Substitutions in an antibody Fv against an antibiotic biosynthesis monooxygenase

The target, an antibiotic biosynthesis monooxygenase from the Terrabacteria group (possibly a single domain): MTTMFVRHKVNDYGQWKRAYDEVASVRKAKGVTAASVHRDAKDPNTIIITHQFQNLDAAMAFANSEDLKSAMMKAGVSGPPEFWFSEDIERTPY

The starting Fv: VH: QVQLQQPGAELVRPGASVKLSCKASGYMAHLAVLNWFKQRPDQGLEWIGRIIMILSSTHYNQKFKDKAILTVDRSSSTAYMQLSSLTSEDSAVYYCTRTRYDDYVNKILDYWGQGTSVTVSS VL: DVVMTQTPLSLPVSLGDQASISCRSSQTLLNSNGDTLLHWYLQKPGQSPKLLIYKVSNRESGVPDRFSGSGSGTDFTLKISRVEAEDLGVYFCSQTLQYPWTFGGGTKLEIK

Folding the sequences together gives this model.
């Protein structure tokens, strides 16, 4: 399993969240198997997202898709997003 | 809309090394997955290798593993291919190309740089 | 390695002719999702290759509809219904099913 982390600024959280929620089925169809959304504790218009994929190849395909680029622009993502790609090792519920 | 810029020509001496650049530009260009190809006159295209730019992760054609080294300068979104121990067999046009992902599993080389003509002079 | 074999090596034509170029792969190019990863490129003199057709029959954006691709298994064909001067150059088929990615040897479309 691969987790892609994305950090970016948005113009307005409400606008971004509505646009993000509207394309949930598209994310599933494009190989996202799980997602989480977080707001930076200091700057609530800085958003941290995790998307899980079956493997790195799926994550790279999603990150390079024109659909993602268009969706980020439409949702009001401002400035360049930052990406991290990781191998999932463990998840521990307590 | 990732664009790929390559220098037009390099003239090099036998036995030397050359470092060819491929500058990716455009929105999120640093995420590009780039491939390198060799084309000699009257010959087809040979795949040299691929680099995932953000990870500096490489995969080489075994034929070229001792000839080519693929690297990235992340700050400039520029990929490099260093060719070593140059001979007349290395005189060719070298292309960088980007990978488009179609339906999430299909890799298609949809955009090619203009190529760099390398001439190894005797 | 997957070997890609093109015929003919040279295809002399008159403008307005129909042209047909064959490509054969040494193995099936069908992936597990049912897609066949066979593509066609045109390289005009002094230029880089340009994608024409991807996945056997899908025209790349901006490619005229006089270009069509067909085939299945290991046998594929590119057709040009009416050749124009801008169509002259070398045509390549290629596969992206498995590394190393391989190209056919090319077919030069040229004026008689």
């Amino acid at each position: 399993m691969t987790t892609m982390f994305v950090r970016h600024k948005v113009n307005d959280y409400g606008q971004w969240k509505r646009a993000y929620d509207e394309v949930a089925s598209v994310r599933k169809a494009k190989g996202v198997t799980a997602a989480s959304v977080h707001r930076d504790a200091k700057d609530p218009n800085t958003i941290i997202i995790t998307h899980q994929f079956q493997n790195l190849d799926a994550a790279m395909a999603f990150a390079n898709s024109e659909d993602l680029k268009s969706a980020m622009m439409k949702a009001g993502v401002s400035g360049p997003p930052e990406f991290w790609f990781s191998e999932d090792i463990e998840r521990t519920p307590y | 809309q990732v664009q790929l810029q390559q220098p037009g020509a390099e003239l090099v001496r036998p036995g030397a090394s050359v470092k060819l650049s491929c500058k990716a530009s455009g929105y999120m260009a640093h995420l590009a997955v780039l491939n390198w190809f060799k084309q000699r006159p009257d010959q087809g295209l040979e795949w040299i290798g691929r680099i995932i730019m953000i990870l500096s992760s490489t995969h080489y054609n075994q034929k070229f593993k001792d000839k080519a080294i693929l690297t990235v300068d992340r700050s400039s979104s520029t990929a490099y291919m260093q060719l070593s121990s140059l001979t007349s067999e290395d005189s060719a046009v070298y292309y960088c190309t980007r990978t488009r992902y179609d339906d999430y599993v299909n890799k298609i080389l949809d955009y090619w740089g203009q190529g760099t003509s390398v001439t190894v002079s005797s | 390695d997957v070997v890609m074999t093109q015929t003919p090596l040279s295809l002399p034509v008159s403008l307005g002719d129909q042209a047909s170029i064959s490509c054969r792969s040494s193995q099936t190019l069908l992936n597990s999702n049912g897609d066949t990863l066979l593509h066609w490129y045109l390289q005009k003199p002094g230029q880089s290759p340009k994608l024409l057709i991807y996945k056997v029959s899908n025209r790349e954006s901006g490619v005229p509809d006089r270009f069509s691709g067909s085939g299945s298994g290991t046998d594929f064909t590119l057709k040009i219904s009416r050749v124009e001067a801008e169509d002259l150059g070398v045509y390549f088929c290629s596969q992206t099913l498995q590394y190393p990615w391989t190209f056919g040897g090319g077919t030069k479309l040229e004026i008689k």

The site on the target combines helical residues, mostly between L56 and M73, with P81 in a loop and F83 and F85 on a strand. The starting Fv meets it through the three heavy-chain CDRs. Numbering is sequential along each chain, with no antibody scheme applied.

Every structure and every effect on binding here comes from computational prediction, not measurement. Each mutant is built on and compared with the reference, the best design so far, which is initially the starting Fv.

Mutant 1. With heavy-chain H30Q, the binder is predicted to hold the target about as firmly as the reference. The CDR-H1 histidine only grazes target P81 and F83, whereas glutamine donates a hydrogen bond to the P81 backbone. Heavy-chain R98 also loses its proximity to the like-charged target K69. Both changes look helpful, but a new hydrogen bond may only repay the cost of shedding water. The histidine stays.

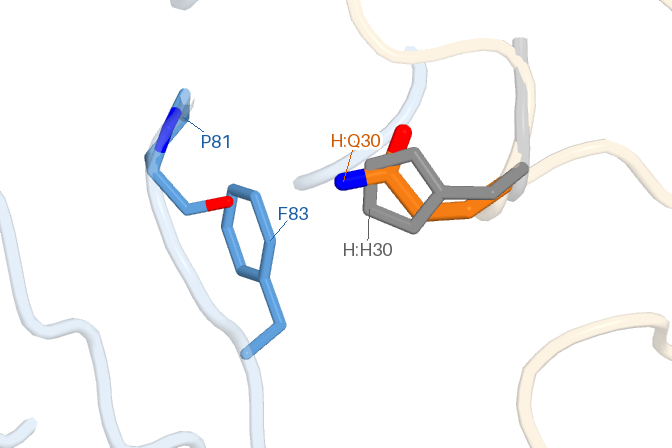
Heavy-chain H30Q beside target P81 and F83, with the old side chain gray, the new one orange and target residues blue. In every panel, a dashed line is a polar contact in that particular model; the description keeps to bonds found in a majority of the models.

Mutant 2. With heavy-chain K107T in place, the binder appears in the model to underperform the reference. The CDR-H3 lysine forms a salt bridge with target D57, while the short, neutral threonine makes no lasting contact. Heavy-chain Y104 also comes off target K30. Losing the charge pair is the likely cost, and lysine is kept.

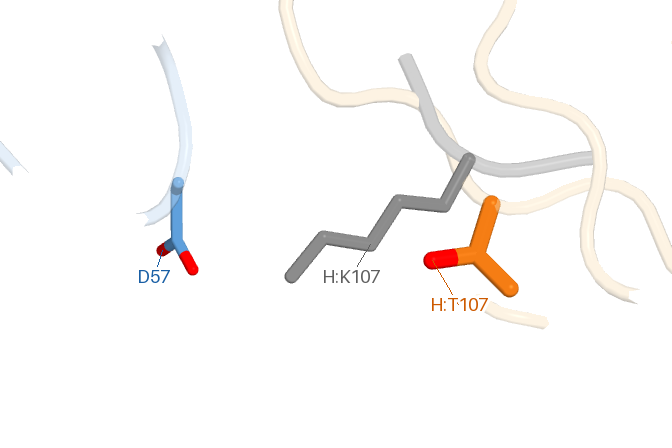
Heavy-chain K107T with target D57.

Mutant 3. In the heavy-chain Y101P variant, predicted recognition of the target is far poorer than in the reference. The CDR-H3 tyrosine lies against target M60, A61 and N64 on a helix. With proline, the complex cannot be modelled reliably. Proline removes the broad ring and restricts the loop backbone, and either effect could be responsible.

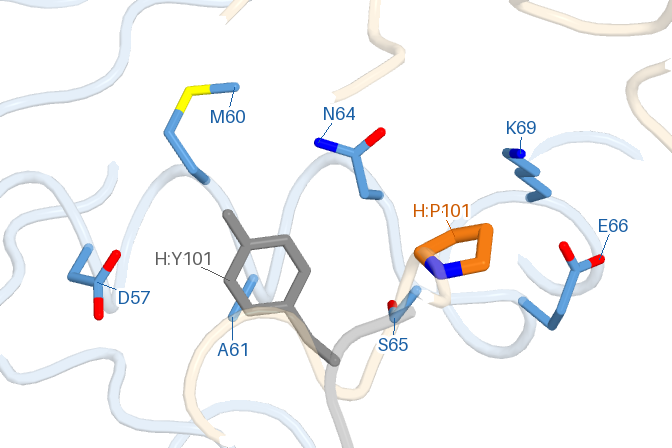
Heavy-chain Y101P, laid onto the reference pose, with target residues including M60, A61 and N64.

Mutant 4. With heavy-chain S57D, the binder is expected to grip the target about as firmly as before. Neither serine nor aspartate at this CDR-H2 position keeps in touch with the target, so the added charge presumably has nothing to attract or repel. The reference is unchanged.

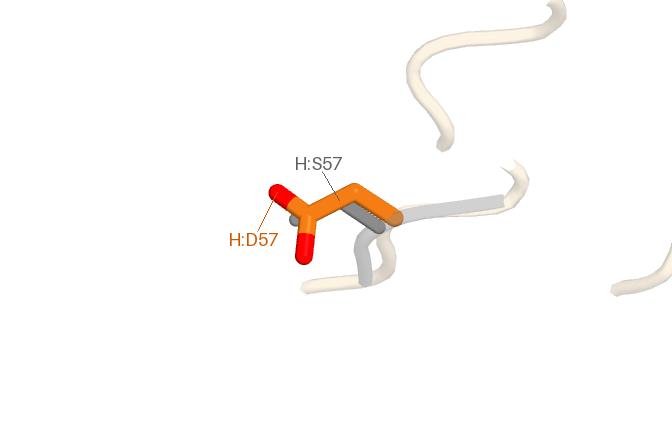
Heavy-chain S57D, with no target residue near enough to draw.

Mutant 5. With heavy-chain Y27K in place, the modelled binder falls far short of the reference. The CDR-H1 tyrosine rests against target K69, and the lysine mutant yields no trustworthy binding geometry. An aromatic face suits a lysine neighbour, whose side chain is largely hydrocarbon. The substitution removes that face and may add repulsion between positive charges.

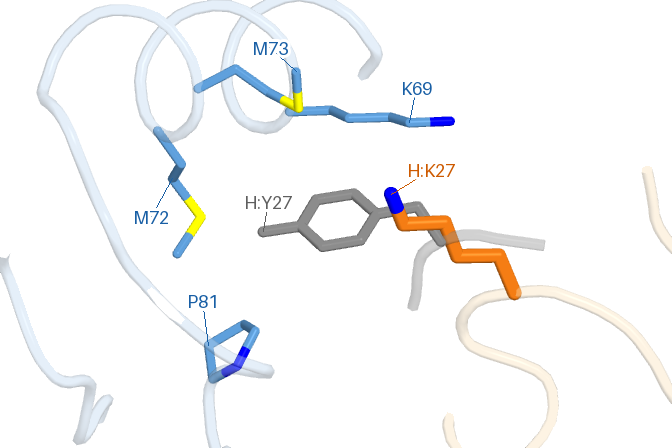
Heavy-chain Y27K with target K69, M72, M73 and P81.

Mutant 6. In the heavy-chain K107R variant, computed recognition is far poorer than in the reference. Arginine could in principle keep the salt bridge to target D57, yet the prediction settles on no reliable arrangement. Taken with K107T, this suggests that the position needs lysine's shape as well as its charge. The bulkier guanidinium group may not fit, though no contacts are available to confirm that.

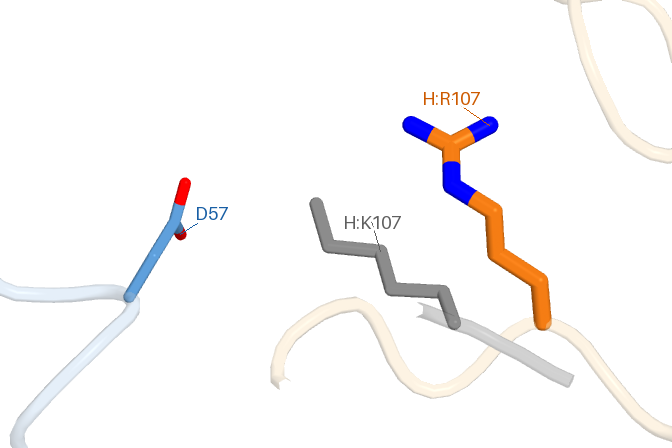
Heavy-chain K107R with target D57.

Mutant 7. With heavy-chain Y27W, the predicted hold on the target is about the same. Tryptophan keeps the contact with target K69 and also reaches P81. Meanwhile heavy-chain M28 loses its packing against K69, and heavy-chain R98 no longer lies near that lysine. The larger ring seems to redistribute contacts without net gain. A second aromatic is therefore tolerated, but the reference keeps tyrosine.

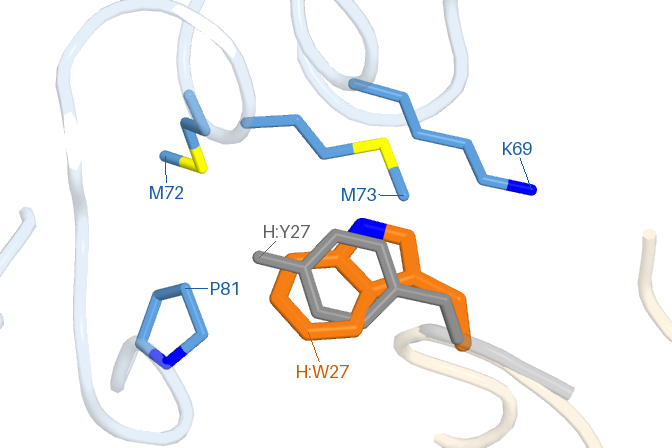
Heavy-chain Y27W with target K69, M72, M73 and P81.

Mutant 8. With heavy-chain Y101F in place, the binder is predicted to roughly match the reference. Phenylalanine covers target M60, A61 and N64 just as tyrosine does. Since the two differ only by a hydroxyl, the ring appears to do the work. Tyrosine is retained.

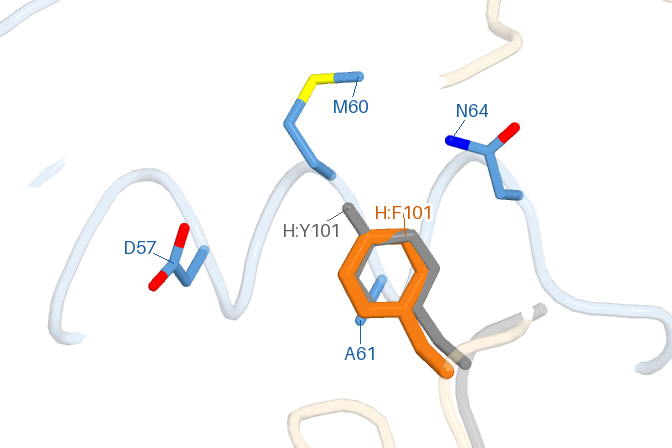
Heavy-chain Y101F with target D57, M60, A61 and N64.

Mutant 9. In the heavy-chain M28L variant, predicted recognition improves over the reference. The CDR-H1 methionine touches target K69, M72, P81 and F83, and leucine keeps all but M72. Heavy-chain R98 again ends up clear of K69, but that also happens in mutants 1 and 7 without benefit. The contacts alone do not explain the gain. Perhaps the less flexible leucine gives up less freedom on entering this largely nonpolar patch. M28L is carried forward as the new reference.

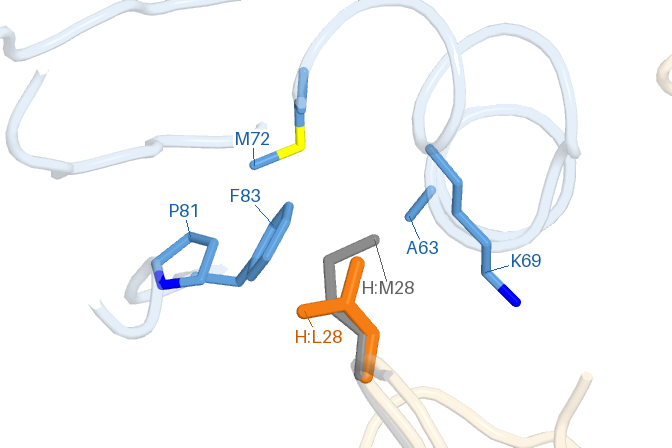
Heavy-chain M28L with target A63, K69, M72, P81 and F83.

Mutant 10. With heavy-chain Y101V, the binder is predicted to hold the target far less firmly. In the current reference the tyrosine covers target M60 and A61, but valine reaches only A61. Other heavy-chain contacts go too: L28 leaves target K69, and L31 and L55 leave target F85. With phenylalanine tolerated and both valine and proline costly, an aromatic ring here probably helps seat the wider interface.

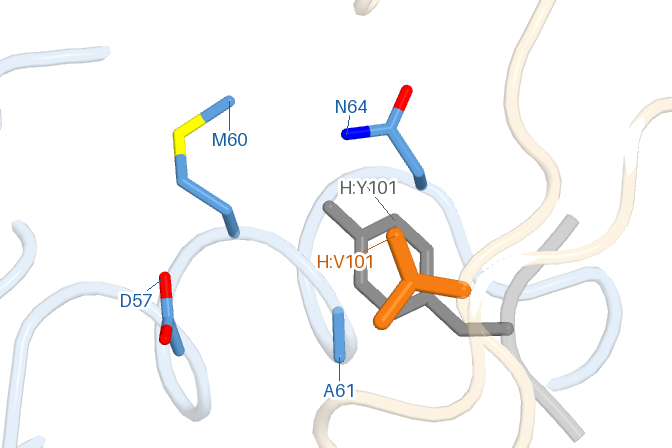
Heavy-chain Y101V with target D57, M60, A61 and N64.

Mutant 11. With heavy-chain Y27N in place, the binder appears by prediction to lag far behind the reference. Asparagine still touches target K69, as tyrosine does, but heavy-chain L28 loses target F83 and heavy-chain Y104 loses target K30. Because asparagine is neutral, charge repulsion cannot be the general explanation at this position. The tyrosine, tryptophan, lysine and asparagine results together point to a need for a large aromatic surface.

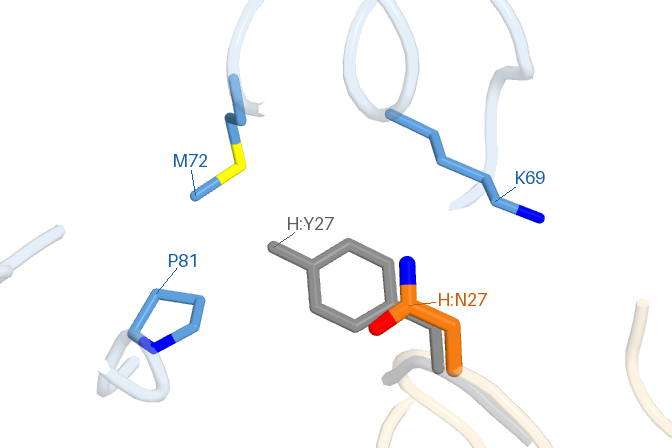
Heavy-chain Y27N with target K69, M72 and P81.

Mutant 12. In the heavy-chain L31R variant, modelled recognition is far poorer than in the reference. This CDR-H1 leucine nestles against target A63, F83 and F85 and has a backbone hydrogen bond with target N64. With arginine, no dependable complex emerges. A long, charged side chain is probably hard to bury among these nonpolar groups.

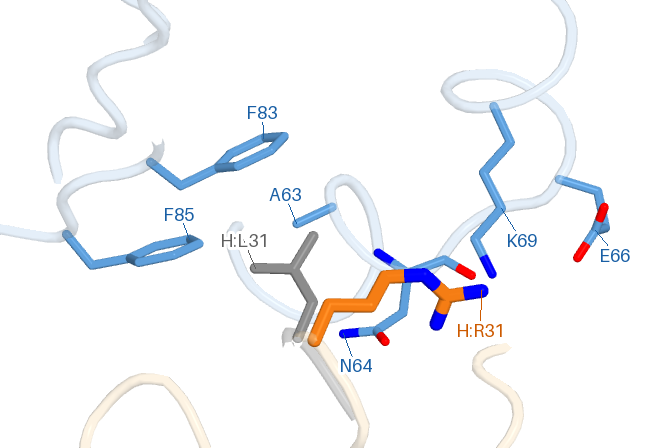
Heavy-chain L31R, laid onto the reference pose, with target residues including A63, N64, F83 and F85.

Mutant 13. With heavy-chain L55N, the binder is expected to hold the target less firmly. The CDR-H2 leucine contacts target L56 and F85, while asparagine keeps only L56, and the Fv shifts on the target. Target E66 gains a salt bridge with heavy-chain R98, packing with heavy-chain R100 and a backbone-to-backbone hydrogen bond with heavy-chain Y101. However, heavy-chain L28 loses target K69 and P81, and heavy-chain L31 loses target A63. The new, largely polar contacts apparently do not repay the lost packing, so leucine stays.

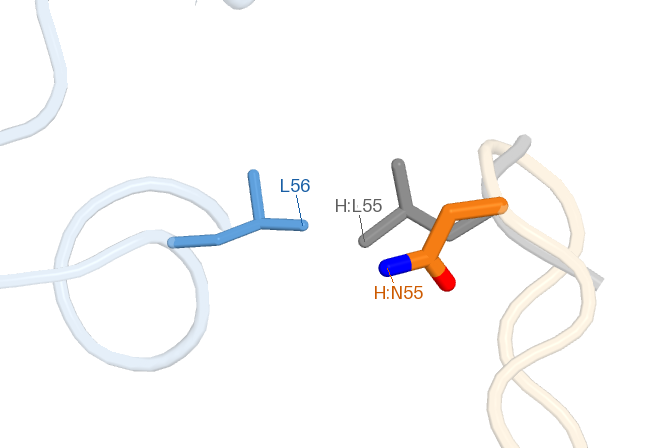
Heavy-chain L55N with target L56, the old binder laid onto the new pose.

Mutant 14. With heavy-chain H30F in place, the binder is predicted to outbind the reference. Where histidine merely brushes target P81 and F83, phenylalanine sits firmly against F83, although heavy-chain L28 gives up its own contact with that ring. Since polar glutamine brought no gain here, the position seems to reward nonpolar contact between rings more than a hydrogen bond. The reference now carries M28L + H30F.

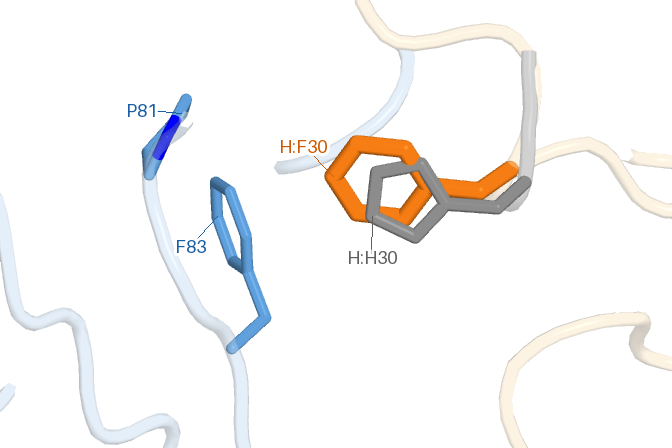
Heavy-chain H30F with target P81 and F83.

Mutant 15. In the heavy-chain V105A variant, computed recognition improves over the reference. The CDR-H3 valine has no persistent target contact, and alanine only skims target D57, A58 and A61. The larger changes lie elsewhere. Heavy-chain D103 forms a salt bridge with target K30 as heavy-chain Y104 leaves it, and heavy-chain L28 regains target F83. The benefit is probably indirect, with the smaller side chain letting the loop settle differently against the helix. V105A joins the reference.

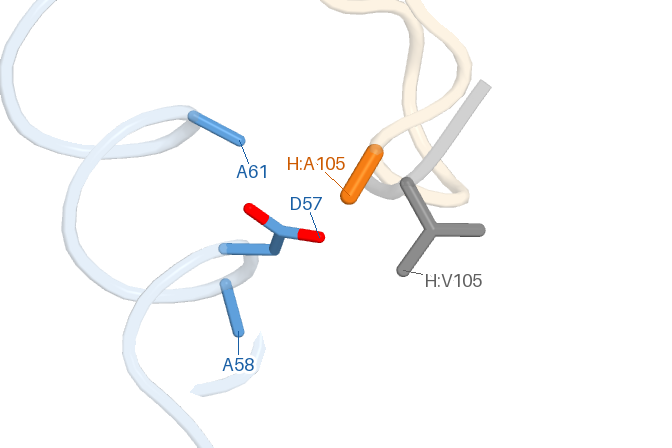
Heavy-chain V105A with target D57, A58 and A61.

Mutant 16. With heavy-chain L28P, the predicted hold on the target weakens. Leucine bridges target K69, P81 and F83, whereas proline makes only a glancing contact with target N64. The neighbouring heavy-chain Y27 also loses the contact it has with target M73 in the current reference. Proline is nonpolar, but its ring folds back onto the backbone and probably lacks the reach to fill this patch. Leucine is kept.

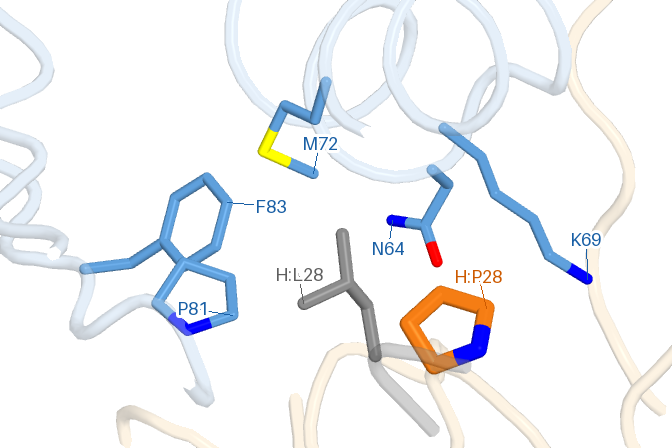
Heavy-chain L28P with target N64, K69, M72, P81 and F83.

Mutant 17. With heavy-chain L28G in place, the modelled binder performs far below the reference. Glycine keeps none of leucine's contacts with target K69, P81 and F83, and heavy-chain Y27 again loses target M73. Heavy-chain A105 moves against target D57, which evidently does not compensate. Across leucine, methionine, proline and glycine, the position seems to need a nonpolar side chain that extends into the patch. Glycine may also loosen the loop.

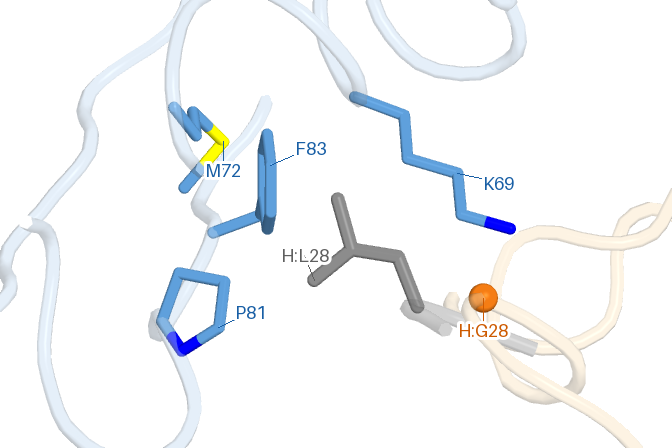
Heavy-chain L28G with target K69, M72, P81 and F83.

The best design overall carries heavy-chain M28L + H30F + V105A. It is predicted to bind far better than the starting Fv, and its interface is modelled with confidence.

Its sequence: VH: QVQLQQPGAELVRPGASVKLSCKASGYLAFLAVLNWFKQRPDQGLEWIGRIIMILSSTHYNQKFKDKAILTVDRSSSTAYMQLSSLTSEDSAVYYCTRTRYDDYANKILDYWGQGTSVTVSS VL: DVVMTQTPLSLPVSLGDQASISCRSSQTLLNSNGDTLLHWYLQKPGQSPKLLIYKVSNRESGVPDRFSGSGSGTDFTLKISRVEAEDLGVYFCSQTLQYPWTFGGGTKLEIK

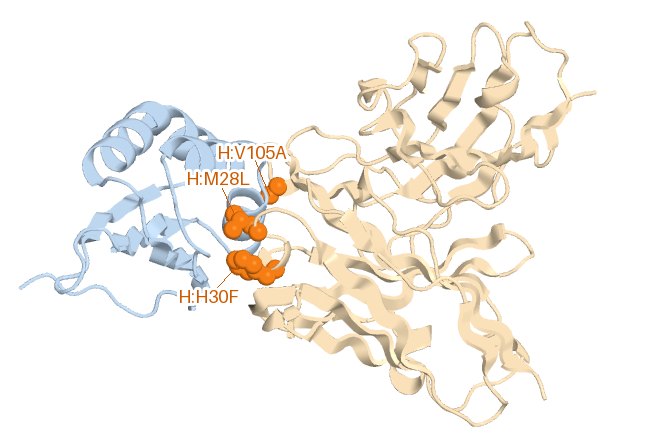
The whole final complex, with the target pale blue, the binder pale orange and side chains that differ from the start as orange spheres.

For this target, the predictions favor nonpolar cover over P81, F83 and F85. Heavy-chain leucines at 28, 31 and 55 and phenylalanine at 30 supply it. Heavy-chain I54 also lies on target F83 and F85, and heavy-chain I52 on target M60, though neither isoleucine is tested. Aromatic rings are favored at heavy-chain 27, tyrosine or tryptophan against target K69, and at heavy-chain 101, tyrosine or phenylalanine against target M60 and A61. In CDR-H3 the predictions also favor lysine at 107 opposite target D57, and a small alanine at 105, which comes with a salt bridge from heavy-chain D103 to target K30.

The predictions argue against replacing the ring at heavy-chain 27 or 101 with a non-aromatic residue, proline or glycine at 28, a charged or polar side chain in place of the leucines at 31 and 55, and exchanging the lysine at 107, even for arginine. Added polar contacts are not enough on their own, and the predicted gains come from refining the fit while preserving the nonpolar and aromatic packing.